A nanobody against ribosomal protein S9

How can a binder cover a surface that mixes greasy and aromatic side chains with charged and polar ones? It must shelter the former from water while leaving the latter with suitable partners. That is the problem posed by this largely helical site on 30S ribosomal protein S9 from a Micrarchaeota archaeon. Nothing here comes from an experiment: all structures and effects on binding are computed.

Target: MAKKPKVALARGKRKEAIARASVKSGKGRITINGRDWKVYFPDPHFQLYLQDILDIIGKKLNKVDITINVKGGGPVGQLQAVRTAIARGVVEYFGDESLEQQFDQYDKFVLTEDSRRVEPKKDRQKKARAKYQKSYR

Starting nanobody: EVQLVESGGGLVQPGGSLRLSCAASGYTGRFLVMGWYRQAPGKGREFVAAINLAGGTKYADSVKGRFTISRDNSKNTVYLQMNSLRAEDTAVYYCAASEPGSGEFAYWGQGTQVTVSS

Predicted complex (target, then binder):
């Protein structure tokens, strides 16, 4: 059976921000809405926040091109959505369980939905919100 | 509850050095990005330097080659070594930190004054 060209598709979402990544064979280009990712996010803090997952991916980045379309939300939400979309897309593209584990060990939020957007769980203690209030302050 | 506490500010002559420290208390995890901003009288807050958990750094052009940021991940502490200080470096210096799952600095210190005066 002939193999089709490999493309991995992934989504990241934070509040209103939705990022969709397409990961395919390439030479290490990362573009967001048609622009280089460092042009799209010029803030040094944002670049450092995104660079950490790129460093975890390492040399495998040179084997792919990643195209991201992001819409909605503000700059912080878009940054988070793009970060998740890249990480999920690369894990899917390579099928790499070791890479998935490295992401989870580094930052448990990178591969998962932002917990602030999920409905509150009812089986926690009644005062669970008070215990977790530091996230929003 | 979570507090960032800066130390090491003071009065110094031009060409001198200071080392700022910022220690976190009340937080049991590790911050992904820690950094320093400064604000001079009558000006807006300005980025100085930042460092991520993996050791990657960024510096404002005005401080490159003179300032060095570092961190001790076991203590949630970030440092700023400031050499060759100039009058233009006079400002209140603020420590900032971002936690996992956040793309913004959620925590800020109260600031420490650095005064460079002849």
């Amino acid at each position: 059976m002939a193999k089709k060209p490999k493309v991995a598709l992934a989504r990241g979402k934070r509040k209103e921000a939705i990022a969709r990544a397409s990961v395919k064979s390439g030479k290490g280009r990362i573009t967001i809405n048609g622009r280089d990712w460092k042009v799209y996010f010029p803030d040094p803090h944002f670049q450092l926040y995104l660079q950490d997952i790129l460093d975890i991916i390492g040399k495998k980045l040179n084997k792919v091109d990643i195209t991201i379309n992001v819409k909605g939300g503000g700059p912080v939400g878009q940054l988070q959505a793009v970060r998740t979309a890249i990480a999920r897309g690369v894990v899917e593209y390579f099928g790499d369980e070791s890479l998935e584990q490295q992401f989870d060990q580094y930052d448990k939020f990178v591969l998962t939905e932002d917990s602030r957007r999920v409905e509150p769980k009812k089986d926690r203690q009644k005062k669970a919100r008070a215990k977790y209030q530091k996230s929003y302050r | 509850e979570v507090q960032l506490v800066e130390s090491g500010g003071g009065l110094v002559q031009p060409g001198g050095s200071l080392r700022l420290s910022c220690a976190a208390s009340g937080y049991t995890g590790r911050f992904l990005v820690m950094g320093w901003y400064r604000q001079a009288p009558g000006k807006g807050r300005e980025f100085v330097a930042a460092i991520n958990l993996a050791g990657g750094t960024k510096y404002a052009d005005s401080v490159k080659g003179r300032f060095t940021i570092s961190r001790d991940n076991s203590k949630n502490t970030v440092y700023l070594q400031m050499n060759s200080l100039r009058a233009e470096d006079t400002a209140v210096y603020y420590c900032a930190a971002s936690e996992p799952g956040s793309g913004e600095f959620a925590y800020w210190g109260q600031g420490t004054q650095v005064t460079v005066s002849s």

Numbering is sequential along each chain, not an antibody scheme. Mutations are always in the nanobody, and the residues it contacts belong to the target. Each variant is compared with the baseline, the best design so far, and replaces it only if predicted to bind better.

Problem. P100G and G103S alter CDR3. Pro100 grazes target Asp107 and Phe109, while Gly103 lies loosely against His45, Phe46, Tyr49, Val76, Leu79 and Gln80. What happens?

Solution. Predicted binding is reduced. The model cannot place the variant reliably, so contacts offer no explanation. Losing proline's rigidity or glycine's freedom could unsettle the loop.

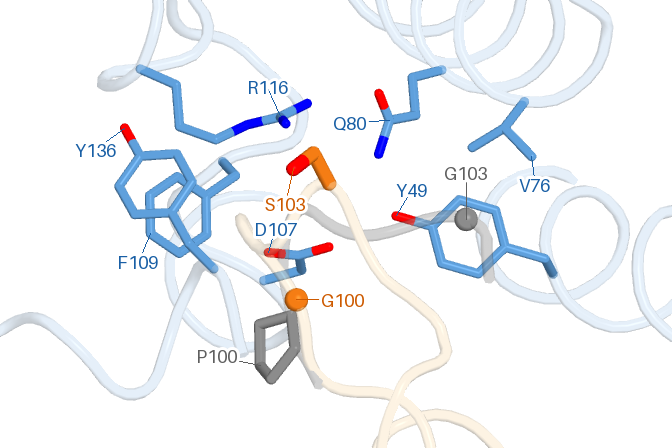
P100G and G103S overlaid on the earlier pose near target Tyr49, Gln80 and Phe109, with old side chains gray, new ones orange and target residues blue. Only one of the repeated predictions is pictured each time, with dashes for its possible hydrogen bonds; the discussion ignores those that don't recur across predictions.

Problem. L53I accompanies G103S. Leu53, in CDR2, rests on target Tyr106, and Gly103 borders His45 and Tyr49. How does this pair fare?

Solution. The variant is far less likely to bind, by the model, and its position is uncertain. Two setbacks now share Ser103, though neither isolates it.

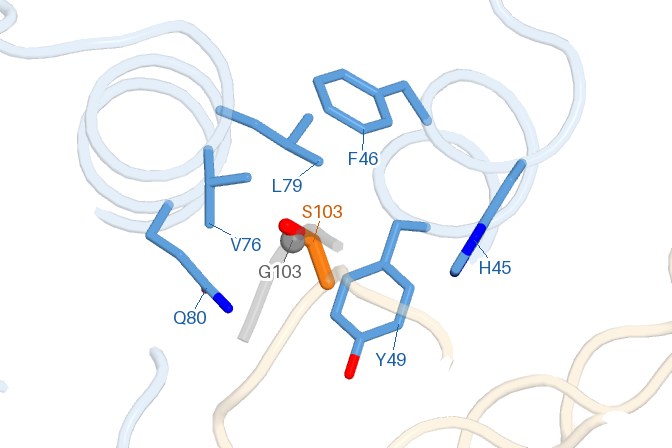
G103S beside target His45, Phe46, Tyr49 and Leu79.

Problem. V33I in CDR1 and F105W in CDR3 enlarge two hydrophobic residues. Val33 contacts target His45 and Tyr49, and Phe105 contacts His45. What is the effect?

Solution. Predicted binding is improved, and both mutations enter the baseline. Ile33 meets Leu48 and Tyr49, while Trp105 stays on His45. Fuller coverage of this patch may help, but the credit cannot be divided.

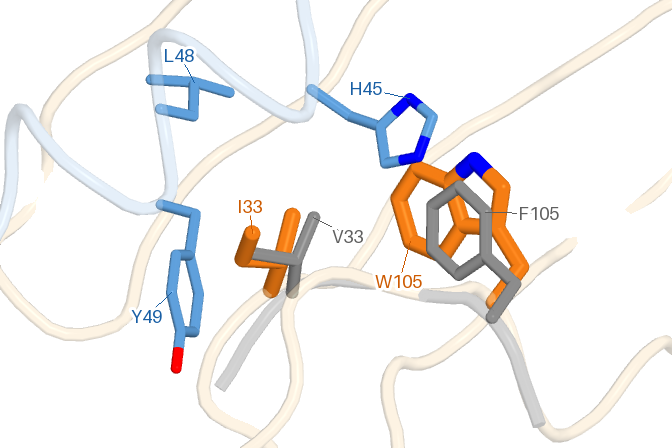
V33I and F105W with target His45, Leu48 and Tyr49.

Problem. A54R puts a long, positive side chain in CDR2, where Ala54 only brushes target Asp55 and Tyr106. How does binding respond?

Solution. This mutation is predicted to strengthen binding greatly and is kept. Arg54 lies against target Asp52, Ile56 and Tyr106. Its backbone hydrogen-bonds to Asp52, as now do nanobody Asn52 and the Leu53 backbone. Arginine probably suits this spot because its stem covers nonpolar surface while its charge complements an acidic neighborhood.

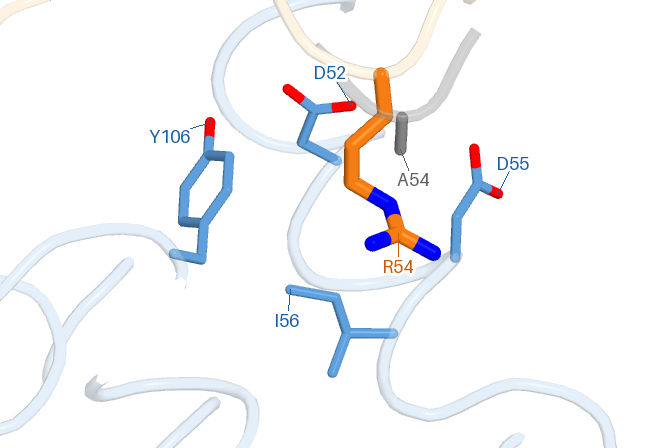
A54R among target Asp52, Asp55, Ile56 and Tyr106.

Problem. N52K and T57E add opposite charges to CDR2. Asn52 hydrogen-bonds to target Asp52 and the Leu48 backbone, and Thr57 skims Leu48. What follows?

Solution. Predicted binding is sharply reduced, with no dependable placement. Lysine may be too long for asparagine's niche, or glutamate unwelcome near acidic residues.

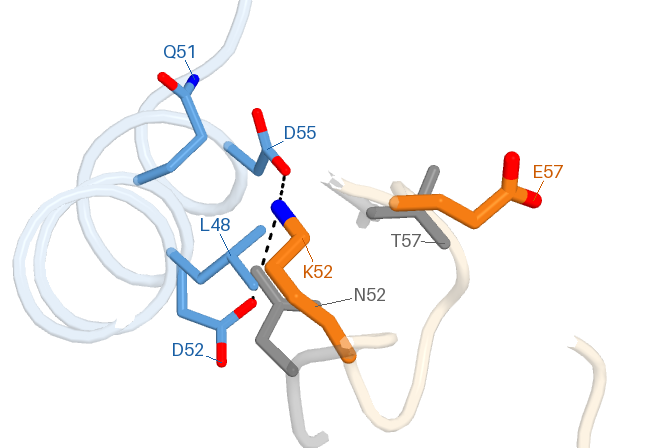
N52K and T57E near target Leu48, Asp52 and Asp55.

Problem. N52D is paired with R54S. Both old residues engage target Asp52, with Asn52 also touching Leu48 and Arg54 covering Ile56 and Tyr106. What does the model predict?

Solution. The pair is predicted to weaken binding severely. The nanobody shifts, its new aspartate retains only the Leu48 contact, and Ser54 scarcely reaches Tyr106. The hydrogen bonds to target Asp52 vanish, plausibly because an acid now faces an acid with no arginine to compensate.

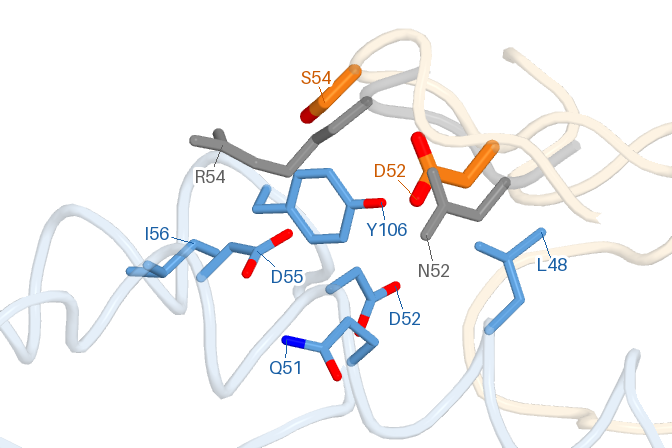
N52D and R54S near target Leu48, Asp52, Ile56 and Tyr106.

Problem. N52Y and G103P introduce rings. Asn52 bonds to target Leu48 and Asp52, and Gly103 lightly touches His45, Phe46, Tyr49 and Leu79. How do the rings fare?

Solution. By the model, binding becomes much less likely, and no trustworthy complex emerges. Tyrosine could crowd CDR2, and proline could distort CDR3.

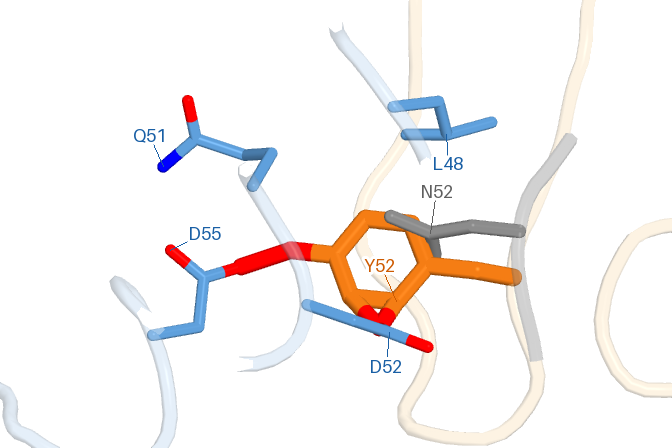
N52Y beside target Leu48, Gln51 and Asp52.

Problem. L53M and G56E both lie in CDR2. Leu53 contacts target Tyr106 and bonds through its backbone to Asp52, while Gly56 grazes Leu48. What changes?

Solution. Predicted binding is greatly reduced. Met53 keeps Tyr106, but Glu56 presses against the like-charged Asp55, and CDR2's hydrogen bonds to target Asp52 disappear. Repulsion is a likely contributor.

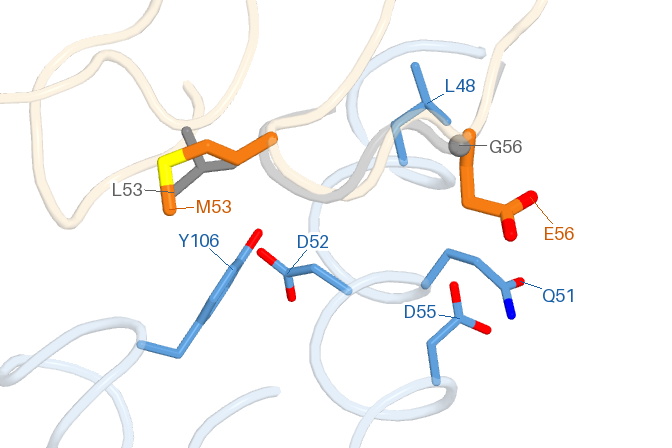
G56E and L53M with target Asp52, Asp55 and Tyr106.

Problem. G103T comes with the reversion W105F. Gly103 sits loosely by target Tyr49 and its neighbors, and Trp105 both touches and hydrogen-bonds to His45 in the baseline. What results?

Solution. The variant is much less likely to bind, by the model. Thr103 gains a backbone hydrogen bond to His45 and contacts Tyr49, Val76 and Leu79, while Phe105 touches His45 without bonding. Nanobody Leu32 and Gly101 both lose Tyr49, suggesting that the local gains displace existing interactions.

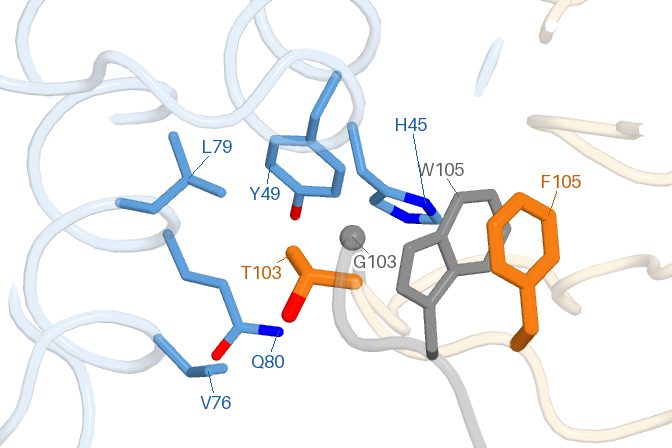
G103T and W105F with target His45, Tyr49, Val76 and Leu79.

Problem. A50P and G56A change two small CDR2 residues, each in glancing contact with target Leu48. What is the outcome?

Solution. These mutations are predicted to weaken binding substantially. Pro50 meets Pro44, His45 and Leu48, and Ala56 makes only faint contacts. The Leu53 backbone loses its bond to target Asp52, so proline may be distorting the loop's base.

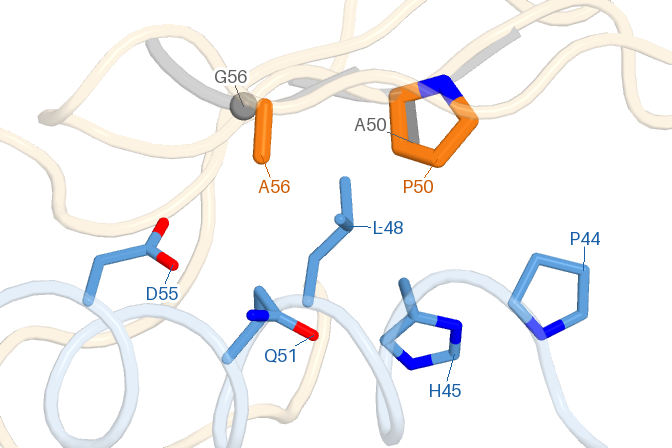
A50P and G56A near target Pro44, His45, Leu48 and Asp55.

Problem. L32I in CDR1 is combined with A50L. Leu32 spans target Tyr49 and Tyr106, while Ala50 brushes Leu48. How does the variant compare?

Solution. Predicted binding is reduced. Leu50 reaches Pro44, His45 and Leu48, but Ile32 lets go of Tyr106. Branching nearer the backbone may keep isoleucine from bridging both tyrosines.

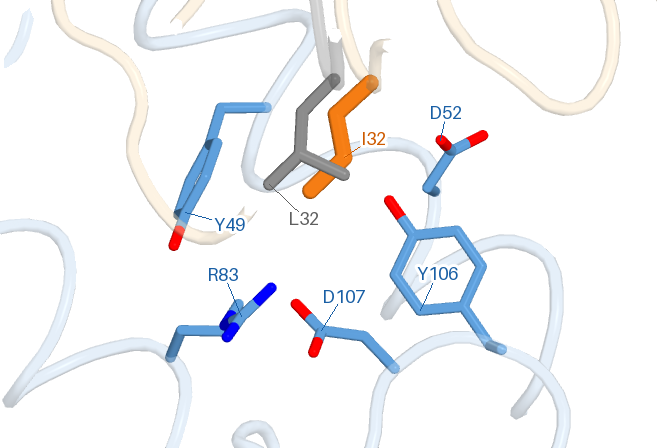
L32I with target Tyr49, Tyr106 and Asp107.

Problem. N52S shrinks one residue and G56F enlarges another. Asn52 hydrogen-bonds to target Asp52 and the Leu48 backbone, while Gly56 skims Leu48. What does the exchange do?

Solution. The variant is more likely to bind, by the model, and becomes the baseline. Ser52 still touches Leu48 and bonds to Asp52, Phe56 lies on Gln51 and Asp55, and nanobody Arg54 gains a salt bridge to Asp55. The smaller serine may let the loop settle as the ring adds coverage.

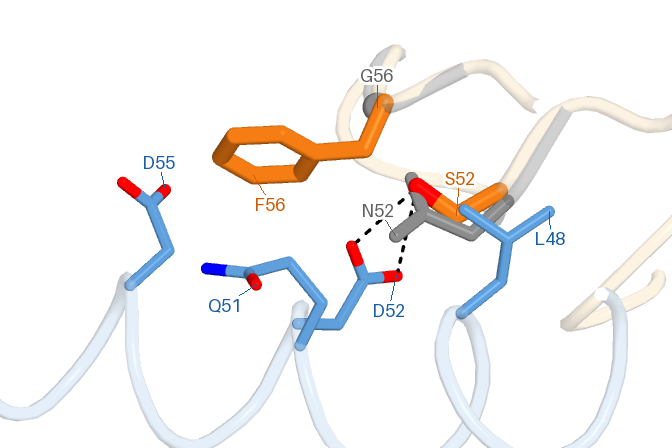
N52S and G56F with target Leu48, Gln51, Asp52 and Asp55.

Problem. A50F and G103M add hydrophobic bulk. Ala50 is just within reach of target Leu48, and Gly103 of His45, Phe46, Tyr49 and Leu79. What is predicted?

Solution. Predicted binding is reduced. Phe50 covers Pro44, His45 and Leu48, and Met103 nestles against glycine's former neighbors plus Val76. However, nanobody Leu32 loses Tyr49 and Asp107, and Ser52 loses Leu48, as though the bulk props the surfaces apart.

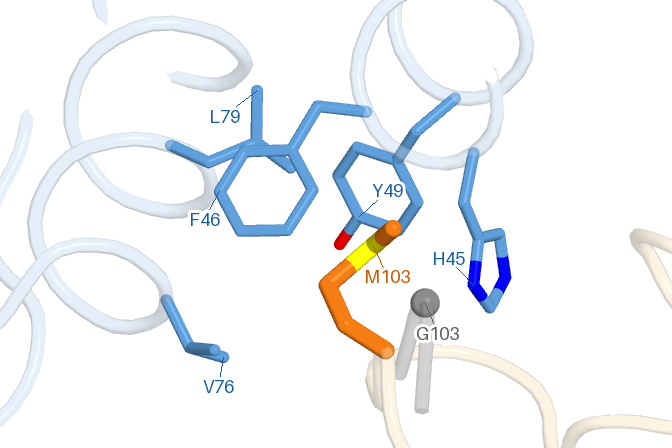
G103M by target His45, Phe46, Tyr49 and Leu79, with the earlier binder overlaid on the new pose.

Problem. S52N restores asparagine alone, replacing a serine that touches target Leu48 and hydrogen-bonds to Asp52. What happens?

Solution. The reversion is predicted to weaken binding markedly. Asn52 regains the Leu48 backbone bond, but positions 52, 53 and 54 all lose their hydrogen bonds to target Asp52. Asparagine supported that network alongside Gly56, so its drawback here probably depends on Phe56.

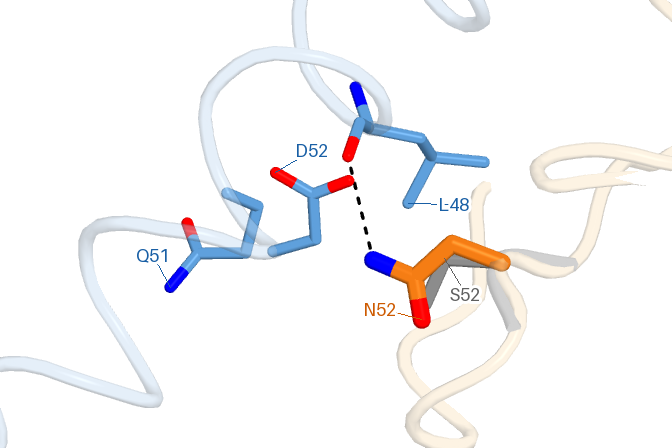
S52N by target Leu48, Gln51 and Asp52, with the earlier binder overlaid on the new pose.

Problem. L32I is tried with S102D in CDR3. Leu32 contacts target Tyr49, Tyr106 and Asp107, while Ser102 grazes Tyr49, Val76 and Gln80. How does binding respond?

Solution. The model rates binding as less likely. Ile32 retains only Tyr106, Asp102 stays loosely engaged, and nanobody Gly101 loses its bond to Tyr49. Isoleucine again holds just one tyrosine, which may contribute.

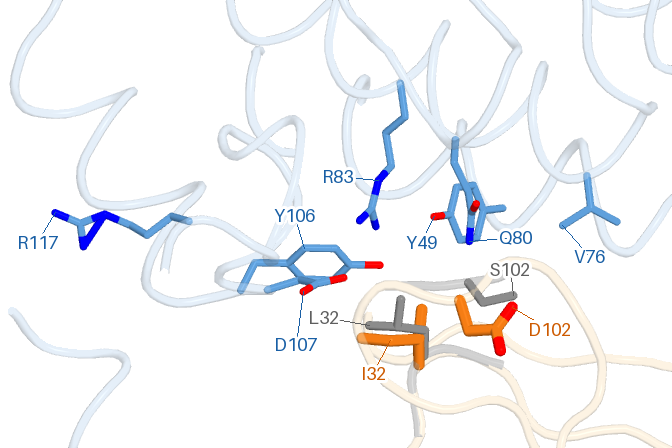
L32I and S102D near target Tyr49, Gln80, Tyr106 and Asp107.

Problem. G101E and W105R charge CDR3. The Gly101 backbone hydrogen-bonds to target Tyr49 and Gln80, and Trp105 rests on His45. What is the effect?

Solution. Predicted binding is reduced. Arg105 keeps His45 and forms a salt bridge with Asp43, but Glu101 touches Phe109 and gives up the backbone bonds. An exposed salt bridge may be poor compensation.

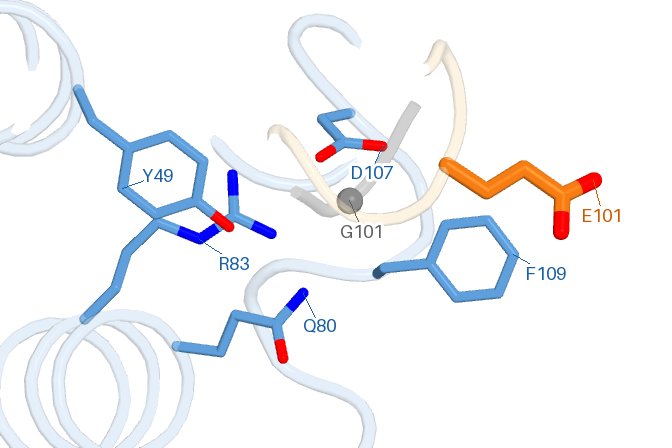
G101E near target Tyr49, Gln80 and Phe109.

Problem. R54A and F56G restore two starting residues. Arg54 contacts target Asp52, Ile56 and Tyr106 and pairs with Asp55, while Phe56 covers Gln51 and Asp55. What follows?

Solution. The pair is predicted to weaken binding greatly. Ala54 holds only Asp52, backbone bond included, and Gly56 merely brushes Leu48. The lost salt bridge and coverage probably matter, consistent with arginine's earlier solo gain.

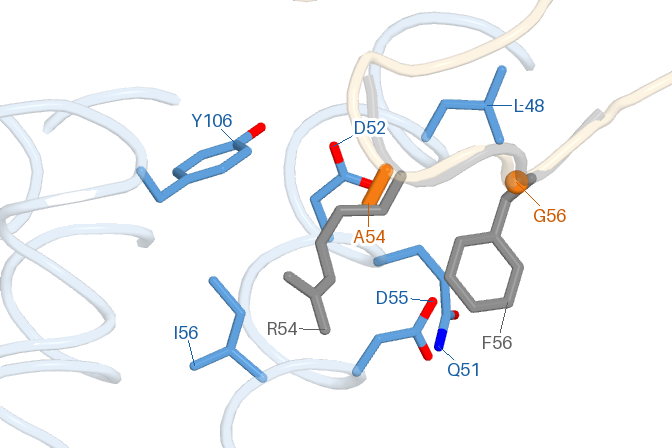
R54A and F56G with target Gln51, Asp52, Asp55, Ile56 and Tyr106.

The best design carries V33I, N52S, A54R, G56F and F105W. Its interface is modelled with confidence, and its predicted binding is greatly improved over the start.

Final nanobody: EVQLVESGGGLVQPGGSLRLSCAASGYTGRFLIMGWYRQAPGKGREFVAAISLRGFTKYADSVKGRFTISRDNSKNTVYLQMNSLRAEDTAVYYCAASEPGSGEWAYWGQGTQVTVSS

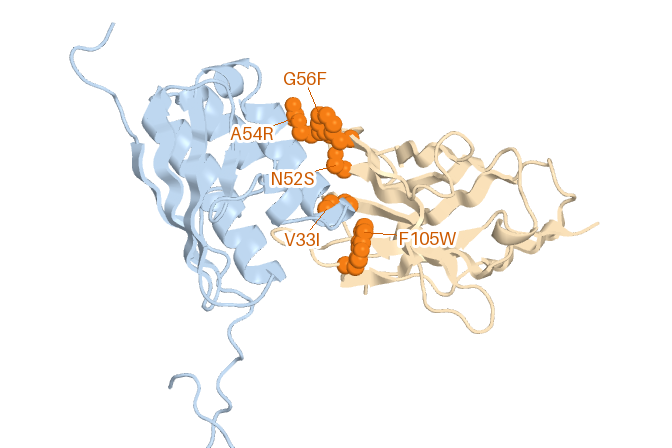
The final complex, with the target pale blue, the binder pale orange and side chains that differ from the start as orange spheres.

What does this target want? The predictions favor a CDR2 fitted to target Asp52 and Asp55: a small hydrogen-bonding serine at 52, a long, positive arginine at 54 and, alongside that serine, an aromatic ring at 56. Single mutations support the first two choices. They also favor hydrophobic cover, with nanobody Leu32 bridging target Tyr49 and Tyr106, Leu53 on Tyr106, Ile33 on His45, Leu48 and Tyr49, and Trp105 on His45. Glycine at 101 supplies backbone bonds to target Tyr49 and Gln80.

The predictions disfavor acids in CDR2, long or bulky residues at 52, isoleucine at 32, and anything larger than Ala50 or Gly103, although these changes all come paired with other mutations. Extra contacts appear most useful when they preserve the hydrogen bonds to target Asp52 and the hold on Tyr49.